The target was a polyhydroxyalkanoic acid system family protein from Candidatus Accumulibacter.

Target sequence: MSDIIIRRQHGKSLAEARASAEHMASELNEEFDLSYHWDGDVMRFKRPGVAGDLSVDDQQVALNIRLGFLLFALKPTIEREIHRFFDENFPS

Starting minibinder: MKSRKRRLKRIKEKFRKLYRRLFRKILREILKRYKHNKSPEEIRELLREAKEVLEMLVTMLMYIFHLAFHQEQERRRERRERRRERRRRRKQ

Predicted structure:
């Protein structure tokens, strides 16, 4: 069951979007030790106790993060803060 | 090249603030919900899991933001310009 899903359009070719994601991974390696591998057009991220996917197609990029049972109860708090963050940084 | 690095640094700082805000709220929620029916060891393990989830989430949000950044800014600018132009026409 997917728990947190965020989608955005990216305006790049699939190859450009994939290359951009890999470049970003290289830039963030110093700050967050987050290993990944590609499974087709999906970046799979895994750490102890948590897994996430970043799907890329020719129109959108989407994240999906699965939460454990006890953290699932905090999903509304997490989603509210993400929405607040986007509102603060992308005001309409 | 140096303009891109400054933009990435600003993006990283915004997401670091999001991480800190989220972790503080999650800590509070975990203690509120679980403090008196979980052992201190279980609470520490849950906080460790929460840290892993937040690091993955924030990193993946940075990927989405970076991929979508130019396209999203362009669409917001175009919407604002169209609204201003329609207002000018109606006032004539």

All structures and effects on binding described here were predicted computationally rather than measured in the laboratory.

## Design 1: I64V and F65A

Both mutations shortened side chains in the binder's second helix, where I64 had packed against target I6, R8, L54, V61 and L63, and F65 against target F90. For the binder carrying them, the predicted association was favored over the starting design, and it became the incumbent. V64 retained target R8, V61 and L63, while A65 met F86 as well as F90. Smaller residues may have let the helix sit closer, although neither mutation was tested alone.

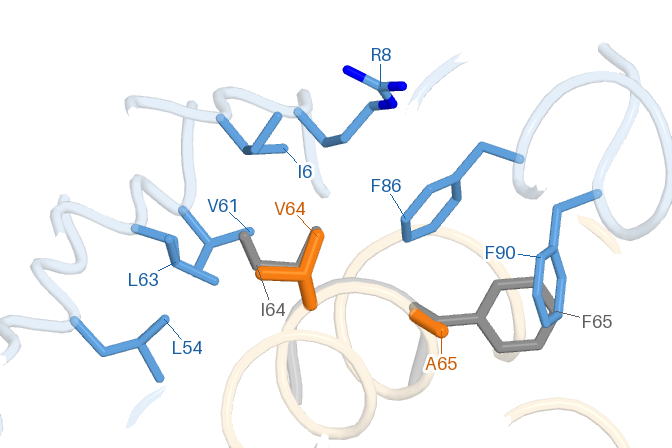
I64V and F65A near target R8, V61, L63, F86 and F90, with old side chains in gray, new ones in orange and target residues in blue. Here and below, any dashes link polar atoms that lie close in one sampled model; a bond that most other predictions lack is treated as absent in the text.

## Design 2: L18K and K38R

In the binder's first helix, L18 had rested on target F85, while K38, in the loop, had grazed target L70. Predicted affinity following these mutations turned out lower. The binder shifted, and R38 made no lasting contact. K18 kept F85 and formed a salt bridge with target E81, but lay near the positive R84, which may have offset that attraction.

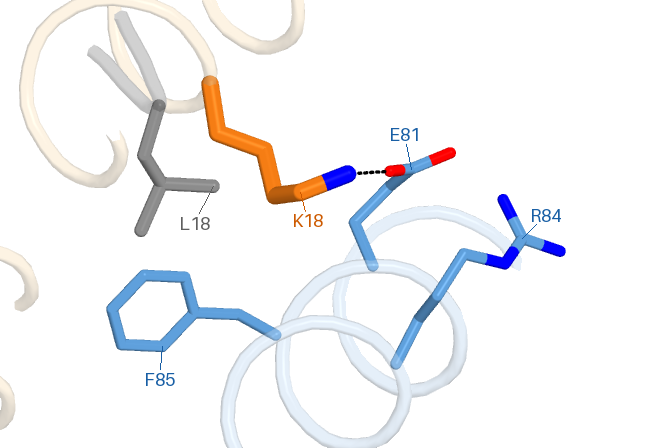
L18K beside target E81, R84 and F85, with the old binder overlaid on the new pose.

## Design 3: L22P and A50V

Binder L22 had packed against target I78 and E81, and binder A50 against target L71. This variant was predicted to perform far worse than the incumbent. The binder moved, P22 lost target I78, and V50 only brushed L71 and L74. Proline lacks the backbone hydrogen that a helix needs, so distortion of the first helix was a likely contributor.

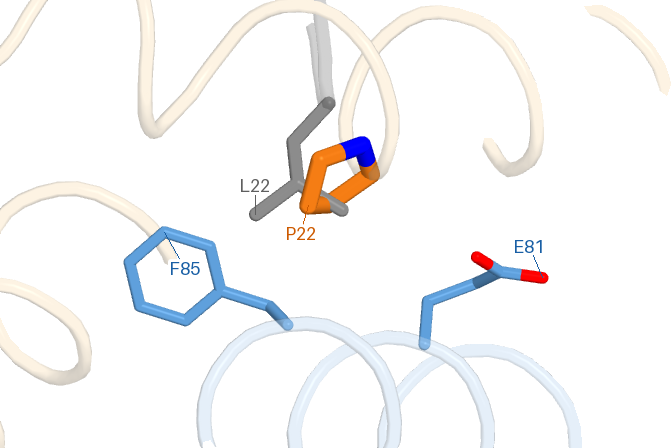
L22P near target E81 and F85, with the old binder overlaid on the new pose.

## Design 4: Y34L and R76F

Binder Y34 had packed on target L70 and hydrogen-bonded to its backbone, while binder R76 had skimmed target P91 and S92. The pair amounted to a neutral change for predicted binding and was not kept. Neither replacement held a contact, suggesting that these peripheral interactions were dispensable.

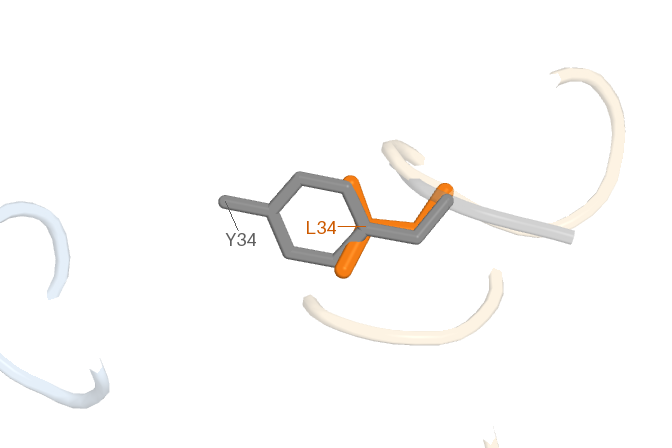
Y34L, with the old binder overlaid on the new pose and no target residue close enough to draw.

## Design 5: E29W and L57I

Binder E29 had lain against target L74, and binder L57 against target L63, I65 and I82. Together the mutations gave a better predicted binder, which became the incumbent. In a shifted pose, W29 covered target A73 and L74, while I57 retained only I65. An indole ring plausibly suited that nonpolar patch better than a carboxylate, although the branched isoleucine may also have helped reseat the binder.

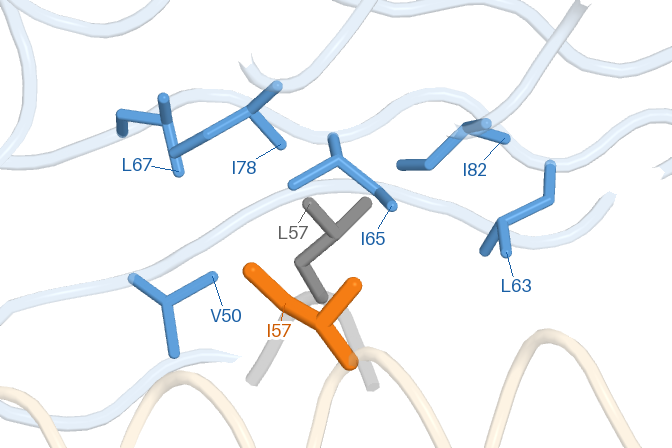
L57I among target V50, L63, I65, L67, I78 and I82.

## Design 6: R7F, F15L, L61E and Y63W

Binder R7 had made no regular contact, whereas F15 had packed on target F85, F86 and F90, and L61 on target I6, I82 and F86. Binder Y63 had touched target H23 and M24 and hydrogen-bonded to E27. The predicted verdict was greatly reduced binding. The binder could not be placed reliably, leaving no new contacts to interpret. Burying a charge at position 61 was a plausible cause, but the four effects could not be separated.

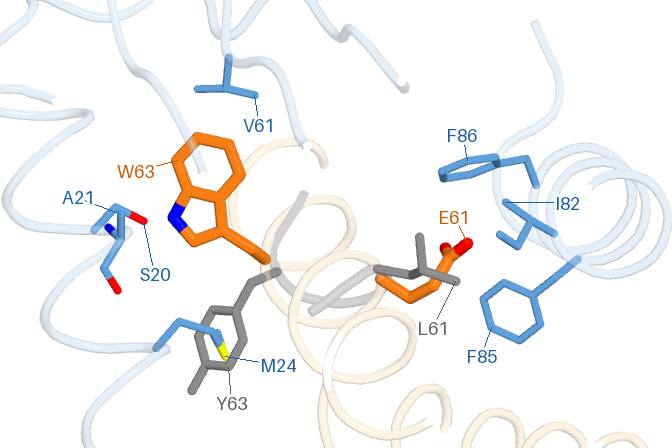
Y63W and L61E near target S20, A21, M24, I82, F85 and F86.

## Design 7: E55D and R76Q

Binder E55 had packed on target F32, and R76 had no persistent partner. With these mutations, the predicted association was on par with the incumbent, which was retained. D55 still reached target F32 and Q76 remained free, so the interface apparently changed little.

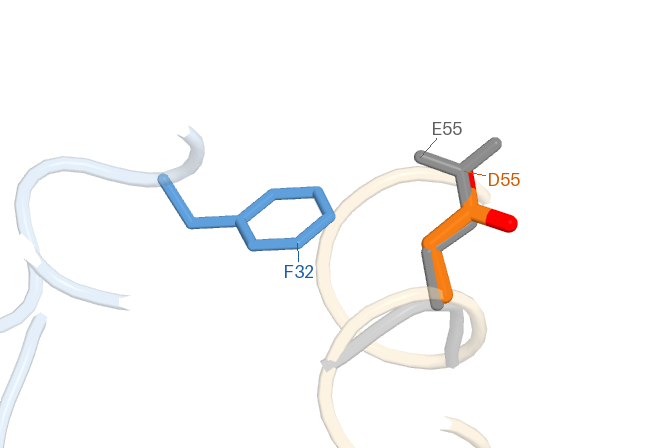
E55D beside target F32.

## Design 8: I11L, K25I, V53I and Y63F

Binder I11 had touched target F90, and K25 had packed on target T77 and E81, forming a salt bridge with the latter. Binder V53 had met target G49, V50 and L71, while Y63 lay on target H23 and M24, hydrogen-bonded to E27. Computed affinity turned out higher, and this design became the incumbent.

F63 entered a pocket lined by target A21, M24, A25, L28, L34, M43, F45 and L54. Without a hydroxyl to satisfy, the ring was probably easier to bury, although tyrosine had occupied much of this pocket in the starting design. I53 added target L70, I25 kept its packing without the salt bridge, and L11 made only glancing contacts. The gain could be credited only to the set.

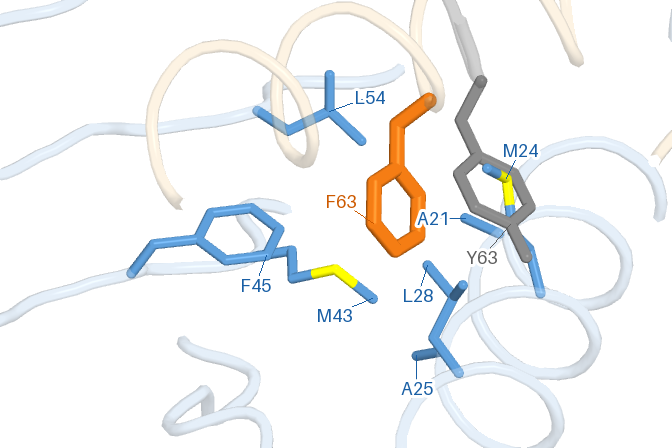
Y63F among target A21, M24, A25, L28, M43, F45 and L54.

## Design 9: N37K and L67E

Binder N37 had no regular partner, while binder L67 had packed on target A17, S20 and V61 and made a backbone hydrogen bond to target K12. The variant was predicted to perform on par with the incumbent and was set aside. K37 remained free. E67 added a salt bridge to target K12 and hydrogen bonds to S20 and the A21 backbone, which perhaps only repaid the cost of taking a carboxylate out of water.

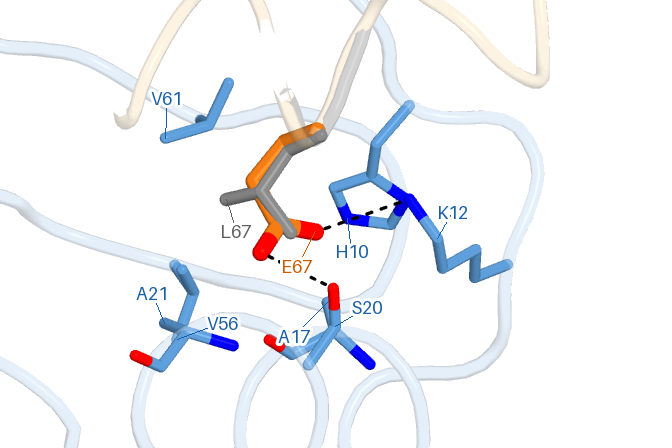
L67E near target K12, A17, S20, A21 and V61.

## Design 10: F15W, L18V, I53Q and H66M

Binder F15 had spanned target F85, F86 and F90, with L18 also on F85. Binder I53 had contacted target G49, V50, L70 and L71, while H66 packed on target M24 and hydrogen-bonded to S20. The combination was a large downgrade to predicted binding. W15 and V18 touched only target F85, Q53 lost V50 and L70, and M66 lost the hydrogen bond. Weaker packing at separate sites probably added up.

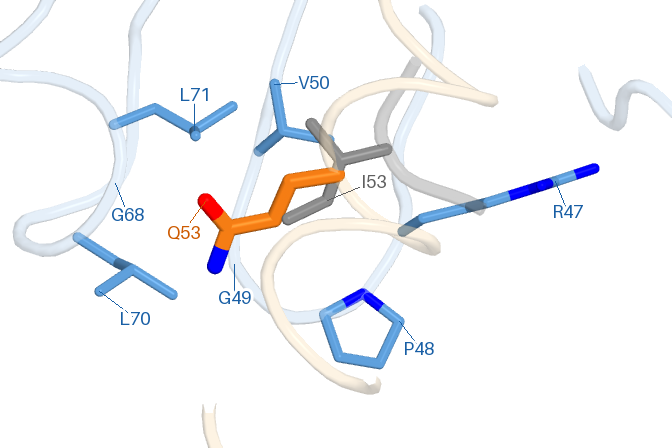
I53Q near target G49, V50, L70 and L71.

## Design 11: R21K and L46M

Binder R21 had formed a salt bridge with target E81, close to R84, and L46 had grazed target L70. The mutations brought no change in predicted binding and were not adopted. K21 preserved the salt bridge and M46 packed on target L70, consistent with both replacements conserving the original chemistry.

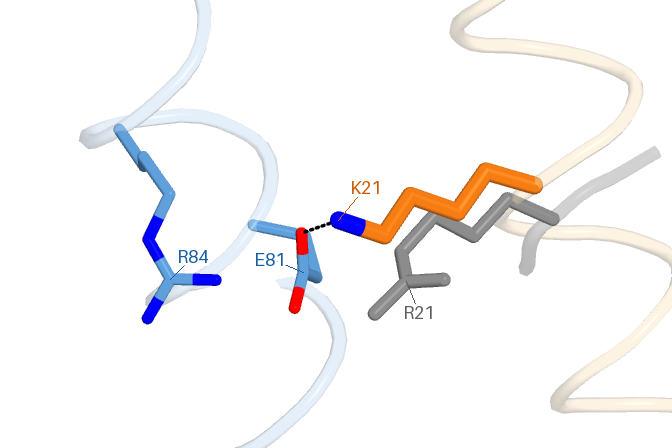
R21K beside target E81 and R84.

## Design 12: L67E and Q71Y

Binder L67, on target A17, S20 and V61 and backbone-bonded to target K12, again became glutamate, while Q71 had no stable contact. The computed verdict was unchanged binding, and the incumbent stood. E67 repeated its polar interactions, and Y71 packed along target Q9, H10 and G11, hydrogen-bonding to Q9. These additional contacts did not explain the lack of improvement.

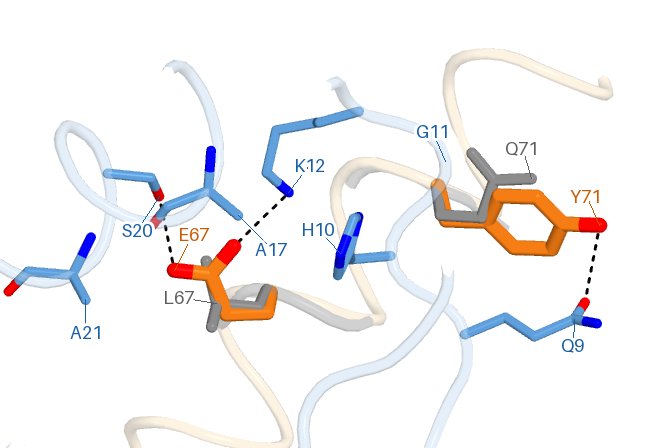
L67E and Q71Y near target Q9, H10, G11, K12, S20 and A21.

## Design 13: F15L, L18F, R21Q and L22T

Along the binder's first helix, F15 had engaged target F85, F86 and F90, L18 had touched F85, R21 had paired with E81, and L22 had met I78 and E81. The variant's predicted association was strongly disfavored relative to the incumbent. The binder shifted, L15 kept only target F85, Q21 disengaged, and T22 lost I78. F18 gained target E81 and I82, but apparently could not compensate for the losses around it.

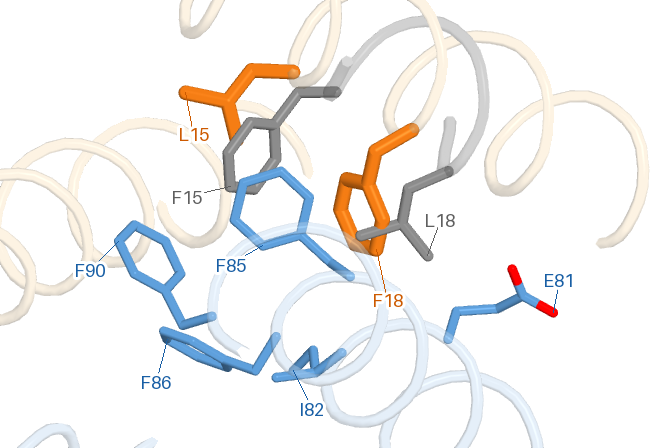
L18F and F15L near target E81, I82, F85, F86 and F90.

## Design 14: L18R and R21N

Binder L18 had packed on target F85, and R21 had supplied a salt bridge to target E81. Predicted affinity following these mutations turned out far lower. N21 lost contact, while R18 kept F85 and bridged to target E81 and E88, close to R84. Together with design 2, this suggested that salt bridges from position 18 were a poor substitute for leucine, although losing R21 may also have mattered.

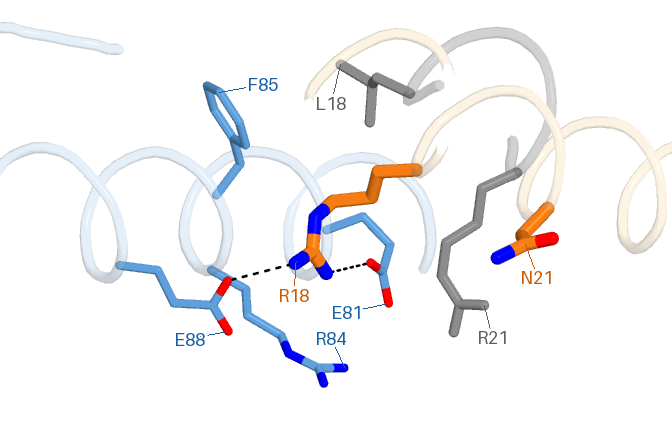
L18R and R21N near target E81, R84, F85 and E88.

## Design 15: R4K and I26D

Binder R4 had only brushed target E27, whereas I26 had packed on target L71 and L74. The variant was predicted to perform worse than the incumbent. K4 held no contact, and D26 remained against both leucines. The likelier penalty was a carboxylate facing a nonpolar surface with no compensating charge.

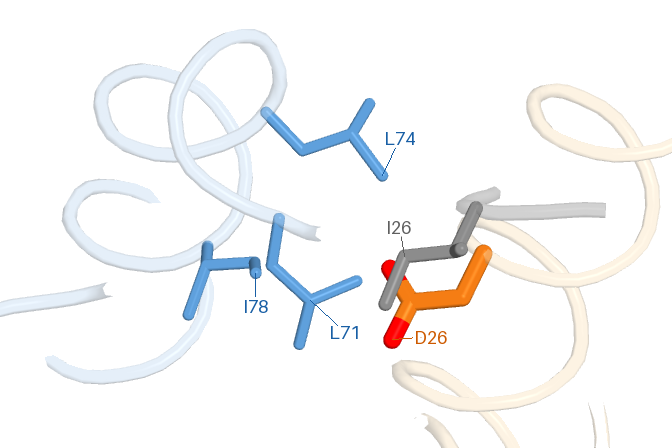
I26D near target L71, L74 and I78.

## Design 16: W29V and M60F

Binder W29 had covered target A73 and L74, and M60 had lain on target F45, A51, G52, L63 and I65. The pair was a downgrade to predicted binding. V29 lost target A73, while F60 turned toward target M24, L28, L34, M43, F45 and L54, the pocket used by binder F63. Competition between the rings, reduced coverage at position 29, or both could have been responsible.

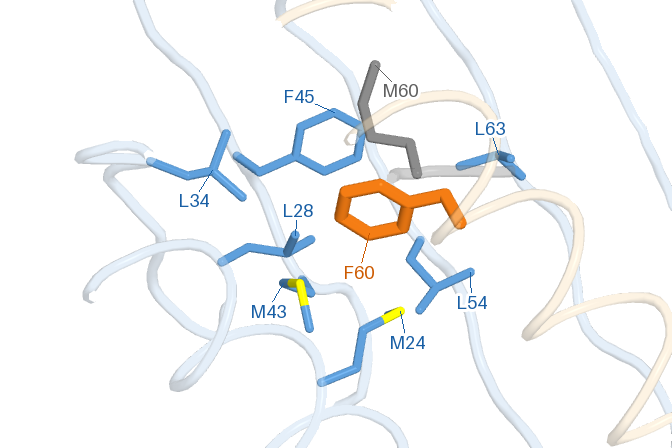
M60F among target M24, L28, L34, M43, F45, L54 and L63.

## What the predictions favored

The best was design 8, predicted to bind far better than the starting minibinder, with a confidently modelled interface. It carried I11L, K25I, E29W, V53I, L57I, Y63F, I64V and F65A.

Final sequence: MKSRKRRLKRLKEKFRKLYRRLFRIILRWILKRYKHNKSPEEIRELLREAKEILEMIVTMLMFVAHLAFHQEQERRRERRERRRERRRRRKQ

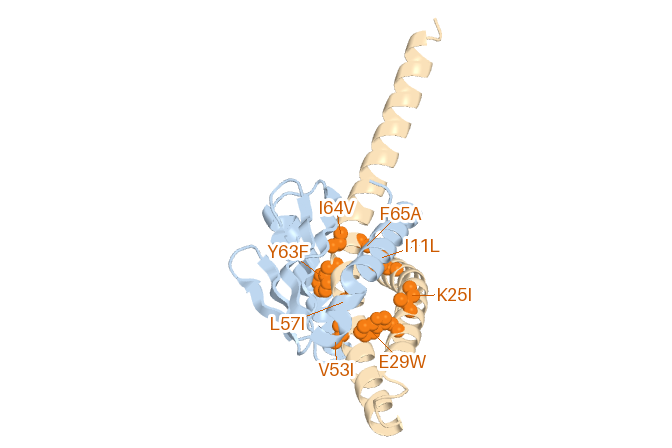
The final complex, with the target in pale blue, the binder in pale orange and side chains that differ from the start as orange spheres.

The predictions favored a largely nonpolar interface, although mutations were always tested in groups, so individual preferences remained inferences. On the binder's second helix, they favored phenylalanine at 63 in the pocket around target M24, L28 and F45, flexible methionine at 60, aliphatic residues at 53, 57 and 61, and small ones at 64 and 65. On the first helix, they favored F15 and L18 against the target's F85 region, aliphatic residues at 22, 25 and 26, tryptophan at 29 over target A73 and L74, and a positive charge at 21 opposite target E81.

Binder positions 34, 37, 46, 55, 67, 71 and 76 tolerated the changes tried, and extra polar contacts at 67 and 71 brought no predicted gain. The predictions argued against designs with proline in the first helix, charges at 18, 26 or 61, a polar residue at 53, a second aromatic ring at 60, or replacement of F15.